A nanobody against a DUF721 domain-containing protein

The surface this nanobody covers is almost entirely helical, a patch of aromatic and aliphatic side chains interspersed with glutamates and basic residues. It belongs to a DUF721 domain-containing protein from the Parcubacteria group.

The target sequence is: MWTRLKNIIPLVTSRLNLEKQSEEQRIYLLWSSTISRAYGAEYRDRFKPTNFRNKTLFVTCPNSVWVNELQMKSGELAGKINQEIGFSAVERIKFFC

The starting nanobody is: QVQLVESGGGLVQAGGSLRLSCAASRSISGINKMGWYRQAPGKQRELVADILSSGITFYADSVKGRFTIARDNAKNTAYLQMNSLKPEDTAVYYCNAIESSGDWRPLWGQGTQVTVSS

Predicted starting complex, target first:
Amino acid sequence: MWTRLKNIIPLVTSRLNLEKQSEEQRIYLLWSSTISRAYGAEYRDRFKPTNFRNKTLFVTCPNSVWVNELQMKSGELAGKINQEIGFSAVERIKFFC
Amino acid sequence: QVQLVESGGGLVQAGGSLRLSCAASRSISGINKMGWYRQAPGKQRELVADILSSGITFYADSVKGRFTIARDNAKNTAYLQMNSLKPEDTAVYYCNAIESSGDWRPLWGQGTQVTVSS
């Protein structure tokens, strides 16, 4: 009895954590997919998402030239992610090198 | 739909030059990226050079300093100037474009053969 109950409680907690991770991981996958569509598959790993909080996606770039390029397109990039996910999940994208 | 037509390939001696052209059927300003890939027999297709609507360029390490990519928005055309050609540059060169709006669907040309003899 105790052993079965003990296993059930951690499984419920794990499911809730997977749901939170699933949403964040979905945004990261949509970022990768969006970059691949915008620039080609060779660009998928050049701009890595590092954090997502407060509707803000944080992304690393190789240099400041790419920061400027992506910042100018940030509204369009966020719009494509939101279009795929079906609501305004991403309000801002911040780029840094 | 945007159509891509490549030209300028051919046979050239090592050390020679060729200029590839890729004409798009509508304004290049509506194209997020335009560039060339190449594929040699038995190898995977690789990115050679591209140019973004902002003017930012990329070159593969193997062609840096020898190849130059440019856009002519008035002619809806991108150019790849290939200097100091080597036998290793022998491949089919494919123009590629990605639209800056709509569905960002990739577009490909038919390919043009470049052969560099020693």

Numbering runs sequentially along each chain, rather than by an antibody scheme. All structures and binding outcomes here are computed predictions, not measurements. Each mutation is made in the nanobody and judged against the working design, the best one so far.

After I98→F, the nanobody is predicted to bind more loosely. This CDR3 isoleucine rests against the target's A38 and Y39, and with phenylalanine there is no reliable placement of the nanobody. The ring may be too bulky to sit against that stretch of helix.

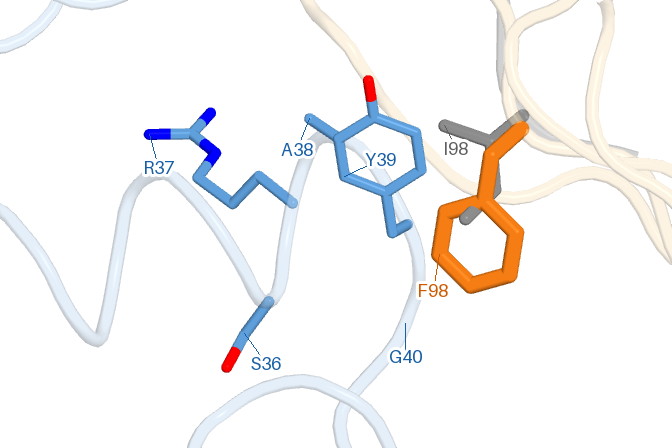
I98→F beside target A38 and Y39, with the old side chain gray, the new one orange and target residues blue. Each close-up shows one of several predicted models, with close polar atoms joined by dashes; a bond that most other predictions lack is treated as absent in the text.

If L52→R were made, binding would be expected to suffer. The CDR2 leucine lies against target Y39, W66 and E69. Arginine might in principle pair with the glutamate, but no convincing complex emerges, which suggests that this largely aromatic site accommodates a charge poorly.

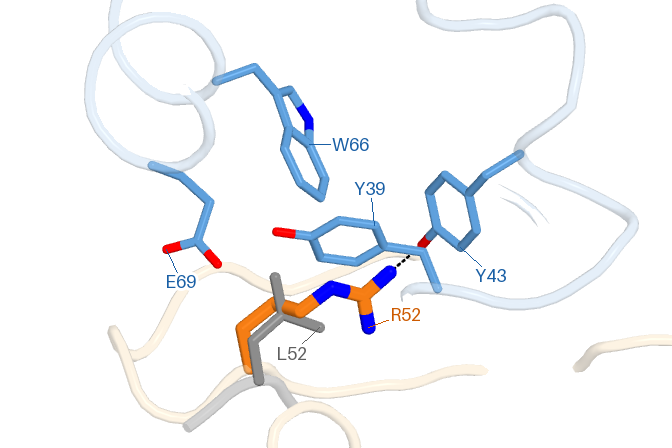
L52→R among target Y39, Y43, W66 and E69.

The S101→D mutant is predicted to be about as able to bind as the working design. Neither side chain makes a lasting contact from this CDR3 position, so the added charge seems to matter little, and serine stays.

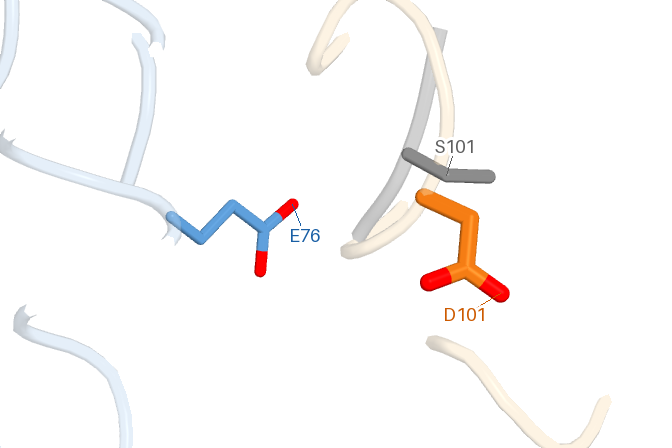
S101→D near target E76.

Predicted binding, given L52→F, rises. Phenylalanine keeps leucine's contacts with target Y39 and W66 and trades E69 for Y43, while the nanobody's F58 also comes against Y43. A ring among three aromatic neighbours plausibly fills the space better, and F52 joins the working design.

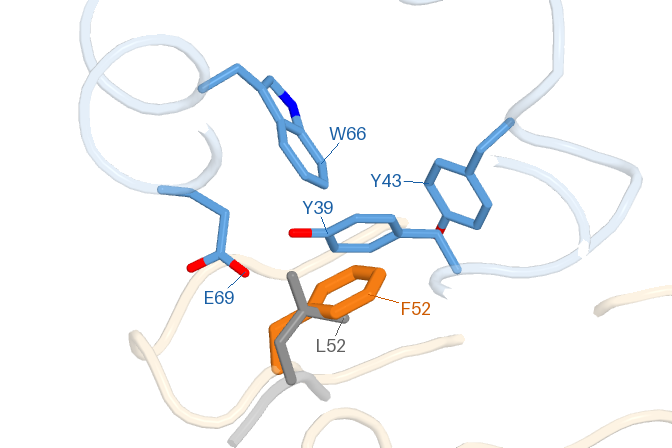
L52→F among target Y39, Y43, W66 and E69.

The complex bearing N32→T is modelled as looser than that of the working design. In CDR1, the asparagine hydrogen-bonds to target K73 and the backbone of A38. Threonine merely leans on K73, presumably because its shorter side chain cannot bridge the two partners.

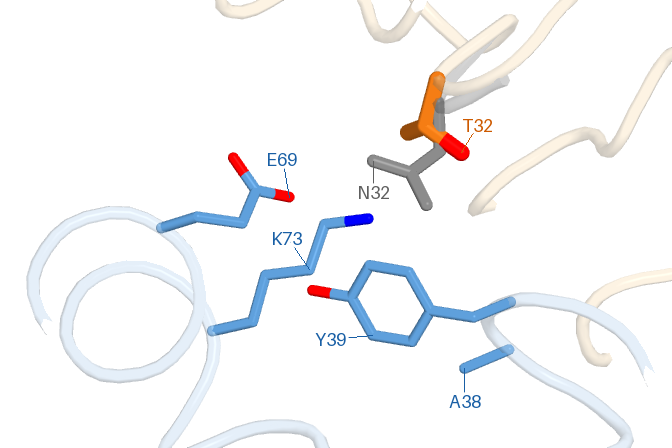
N32→T with target A38, Y39, E69 and K73.

After G102→P, the nanobody is predicted to bind more tightly. CDR3 gives up two links to target K80, the glycine's backbone hydrogen bond and a salt bridge from D103, while its S101 gains a hydrogen bond to target E76. Proline has no persistent contact of its own, so it may help by stiffening the loop in a useful shape. It is carried forward.

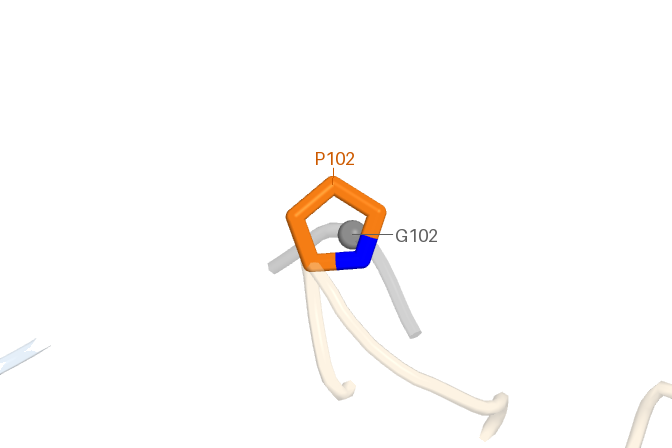
G102→P, with no target residue near enough to draw.

If the reversion F52→L were made now, binding would be expected to weaken. Leucine regains target E69 but loses Y43, and the nanobody's K33 picks up packing against target Y39. The ring appears to be worth more than those gains, so F52 stays.

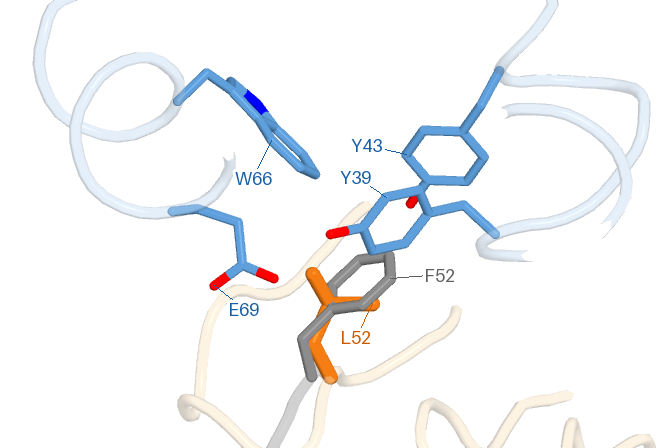
F52→L among target Y39, Y43, W66 and E69.

The G30→S mutant is expected to bind much as the working design does. This CDR1 position has no consistent contact with the target as either residue, and glycine is retained.

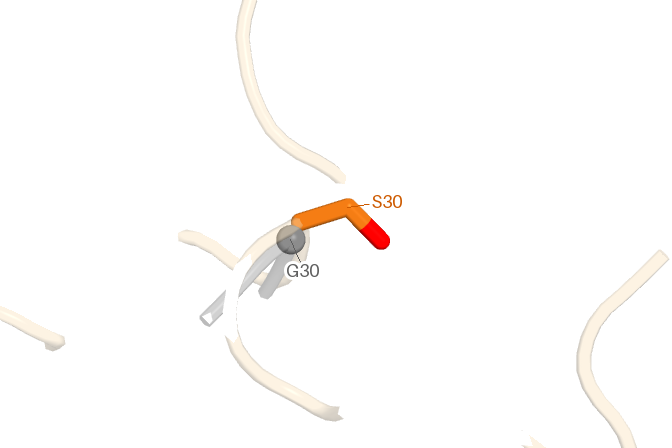
G30→S, with no target residue within drawing distance.

Modelled binding, given D50→E, drops sharply. The CDR2 aspartate both touches target Y43 and hydrogen-bonds to it, whereas the mutant has no well-defined binding mode. Since the charge is unchanged, the likely trouble is the extra methylene, which would push the carboxylate out of position.

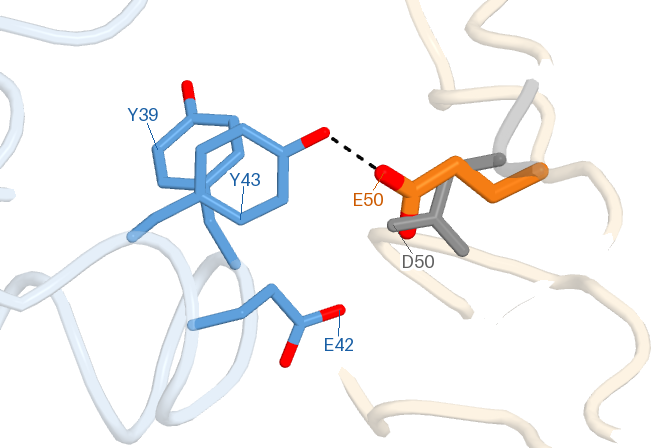
D50→E beside target Y39, E42 and Y43.

The complex formed with F58→G is predicted to be tighter. This CDR2 phenylalanine lies against target Y43 and R46, and glycine keeps neither contact. The contacts do not explain the gain, but G58 enters the working design alongside F52 and P102.

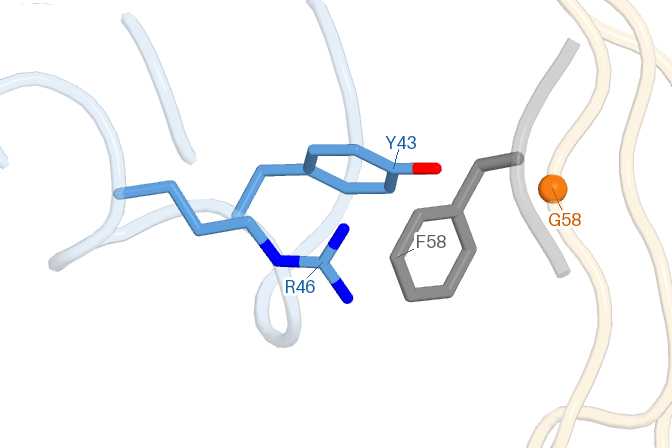
F58→G beside target Y43 and R46.

After I98→P, the nanobody is expected to bind far more loosely. Where isoleucine covers target A38 and Y39, proline yields no dependable arrangement of the two proteins. It offers less reach and restricts the backbone, so it may spoil both the local fit and the path of CDR3.

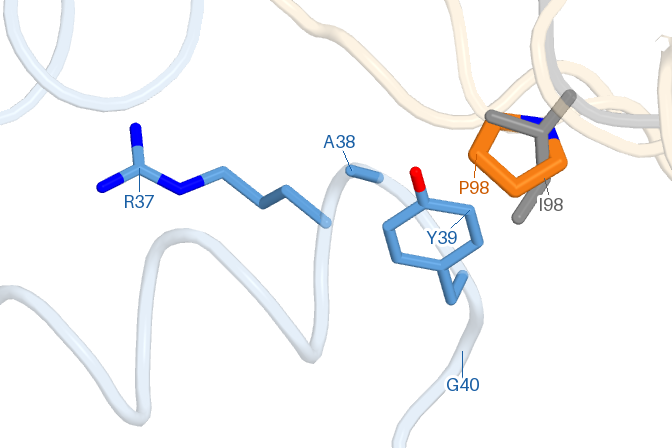
I98→P with target R37, A38, Y39 and G40.

If I98→Y were made, predicted binding would be severely compromised. Tyrosine extends the contact from target A38 and Y39 to R37 and G40, and nanobody K33 settles against Y39. However, nanobody S101 loses both its hydrogen bond and its packing with target E76. The ring may displace CDR3, consistent with a site that suits isoleucine's size and shape.

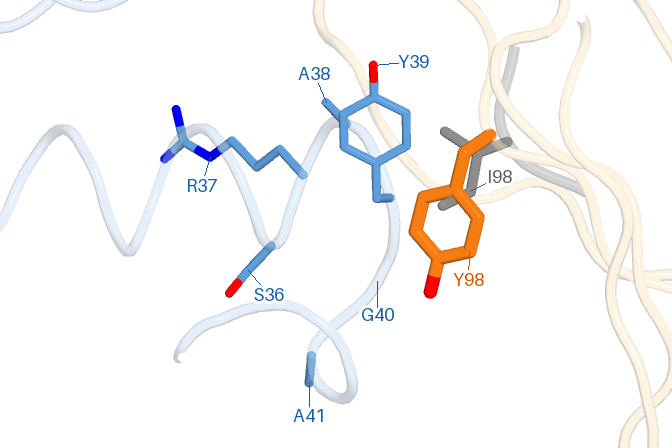
I98→Y along target residues S36 to A41.

The K33→L mutant is predicted to be much less able to bind. The CDR1 lysine donates a hydrogen bond to the backbone of target Y39, and the mutant cannot be placed with confidence. Carbonyls at the end of a helix welcome a positive donor, which is probably why leucine substitutes so poorly.

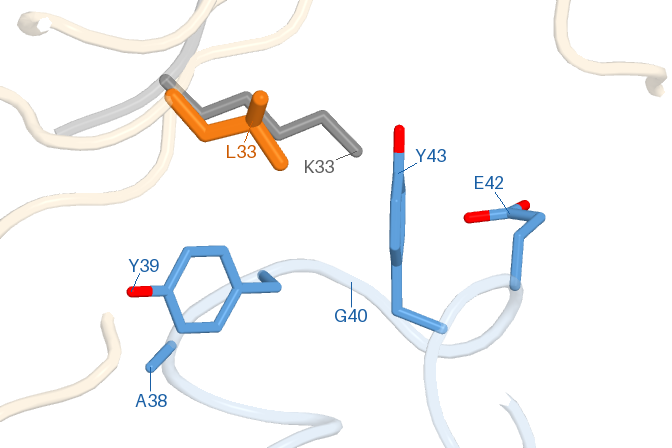
K33→L, laid onto the earlier design's pose, near target Y39, G40 and E42.

Computed binding, given I56→W, falls steeply. The CDR2 isoleucine nestles against target V65, W66 and E69, while tryptophan holds only the first two. One lost contact seems a small cause for so large an effect, and the indole may simply fit badly here.

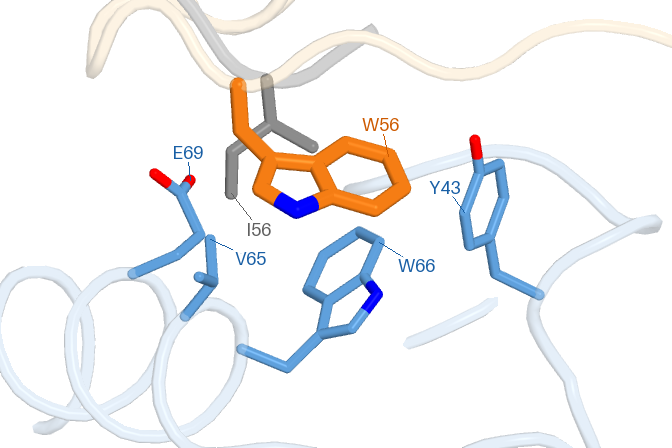
I56→W with target Y43, V65, W66 and E69.

The complex carrying S54→N is predicted to be looser than that of the working design. Both residues hydrogen-bond from CDR2 to target E69, so the contacts alone do not account for the difference.

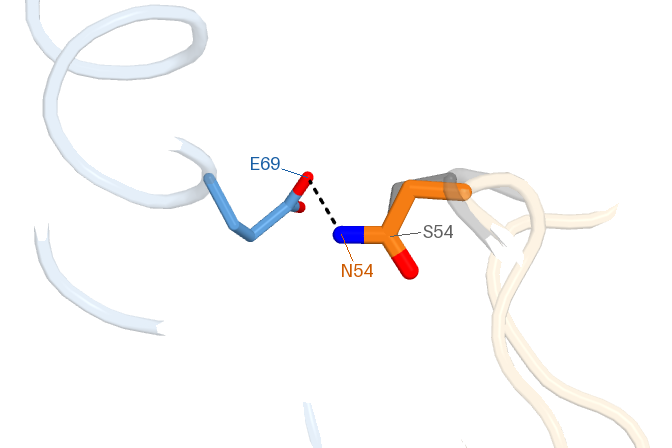
S54→N beside target E69.

After N32→D, the nanobody is expected to bind much more weakly, and no trustworthy complex is found. Asparagine bonds to both target K73 and the A38 backbone. Aspartate could attract the lysine but cannot donate to a backbone carbonyl. Taken with the threonine result, this suggests the position needs both the amide's reach and its donor.

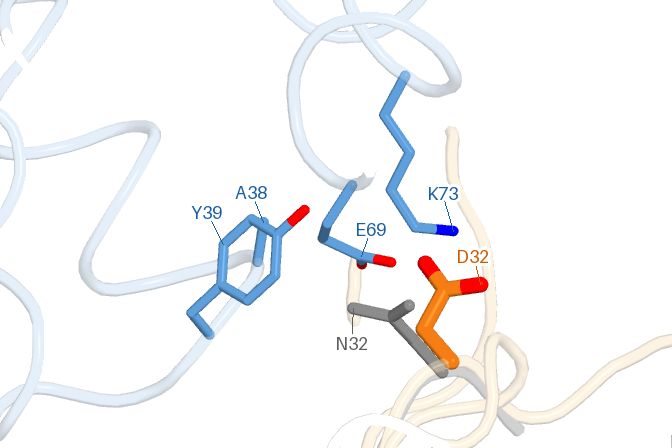
N32→D with target A38, Y39, E69 and K73.

The best design overall is L52→F/F58→G/G102→P. It is predicted to bind far better than the starting nanobody, although confidence in its modelled interface is only moderate.

Its sequence is: QVQLVESGGGLVQAGGSLRLSCAASRSISGINKMGWYRQAPGKQRELVADIFSSGITGYADSVKGRFTIARDNAKNTAYLQMNSLKPEDTAVYYCNAIESSPDWRPLWGQGTQVTVSS

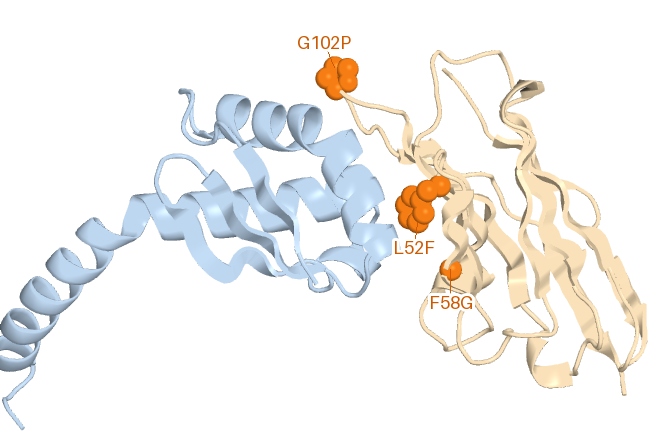
The whole final complex, with the target pale blue, the nanobody pale orange and side chains that differ from the start as orange spheres.

Against this target, the predictions favor closely fitted hydrophobic side chains: phenylalanine at nanobody position 52 among target Y39, Y43 and W66, isoleucine at 56 against V65, W66 and E69, and isoleucine at 98 over A38 and Y39. The nanobody's W104 spans target T34, R37, A38, E76, L77 and K80, and its framework Y37 and L47 meet target E42, though no mutant tests these three.

Around that packing, they favor particular polar groups on the nanobody: asparagine at 32 for target A38 and K73, lysine at 33 for the Y39 backbone, aspartate at 50 for Y43, and serine at 54 for E69. They also prefer proline at 102 and glycine at 58, though neither holds the target directly. The changes they disfavor are aromatic rings or proline at 98, tryptophan at 56, arginine at 52, and swaps that alter the length or donor ability of those polar side chains, however conservative they look.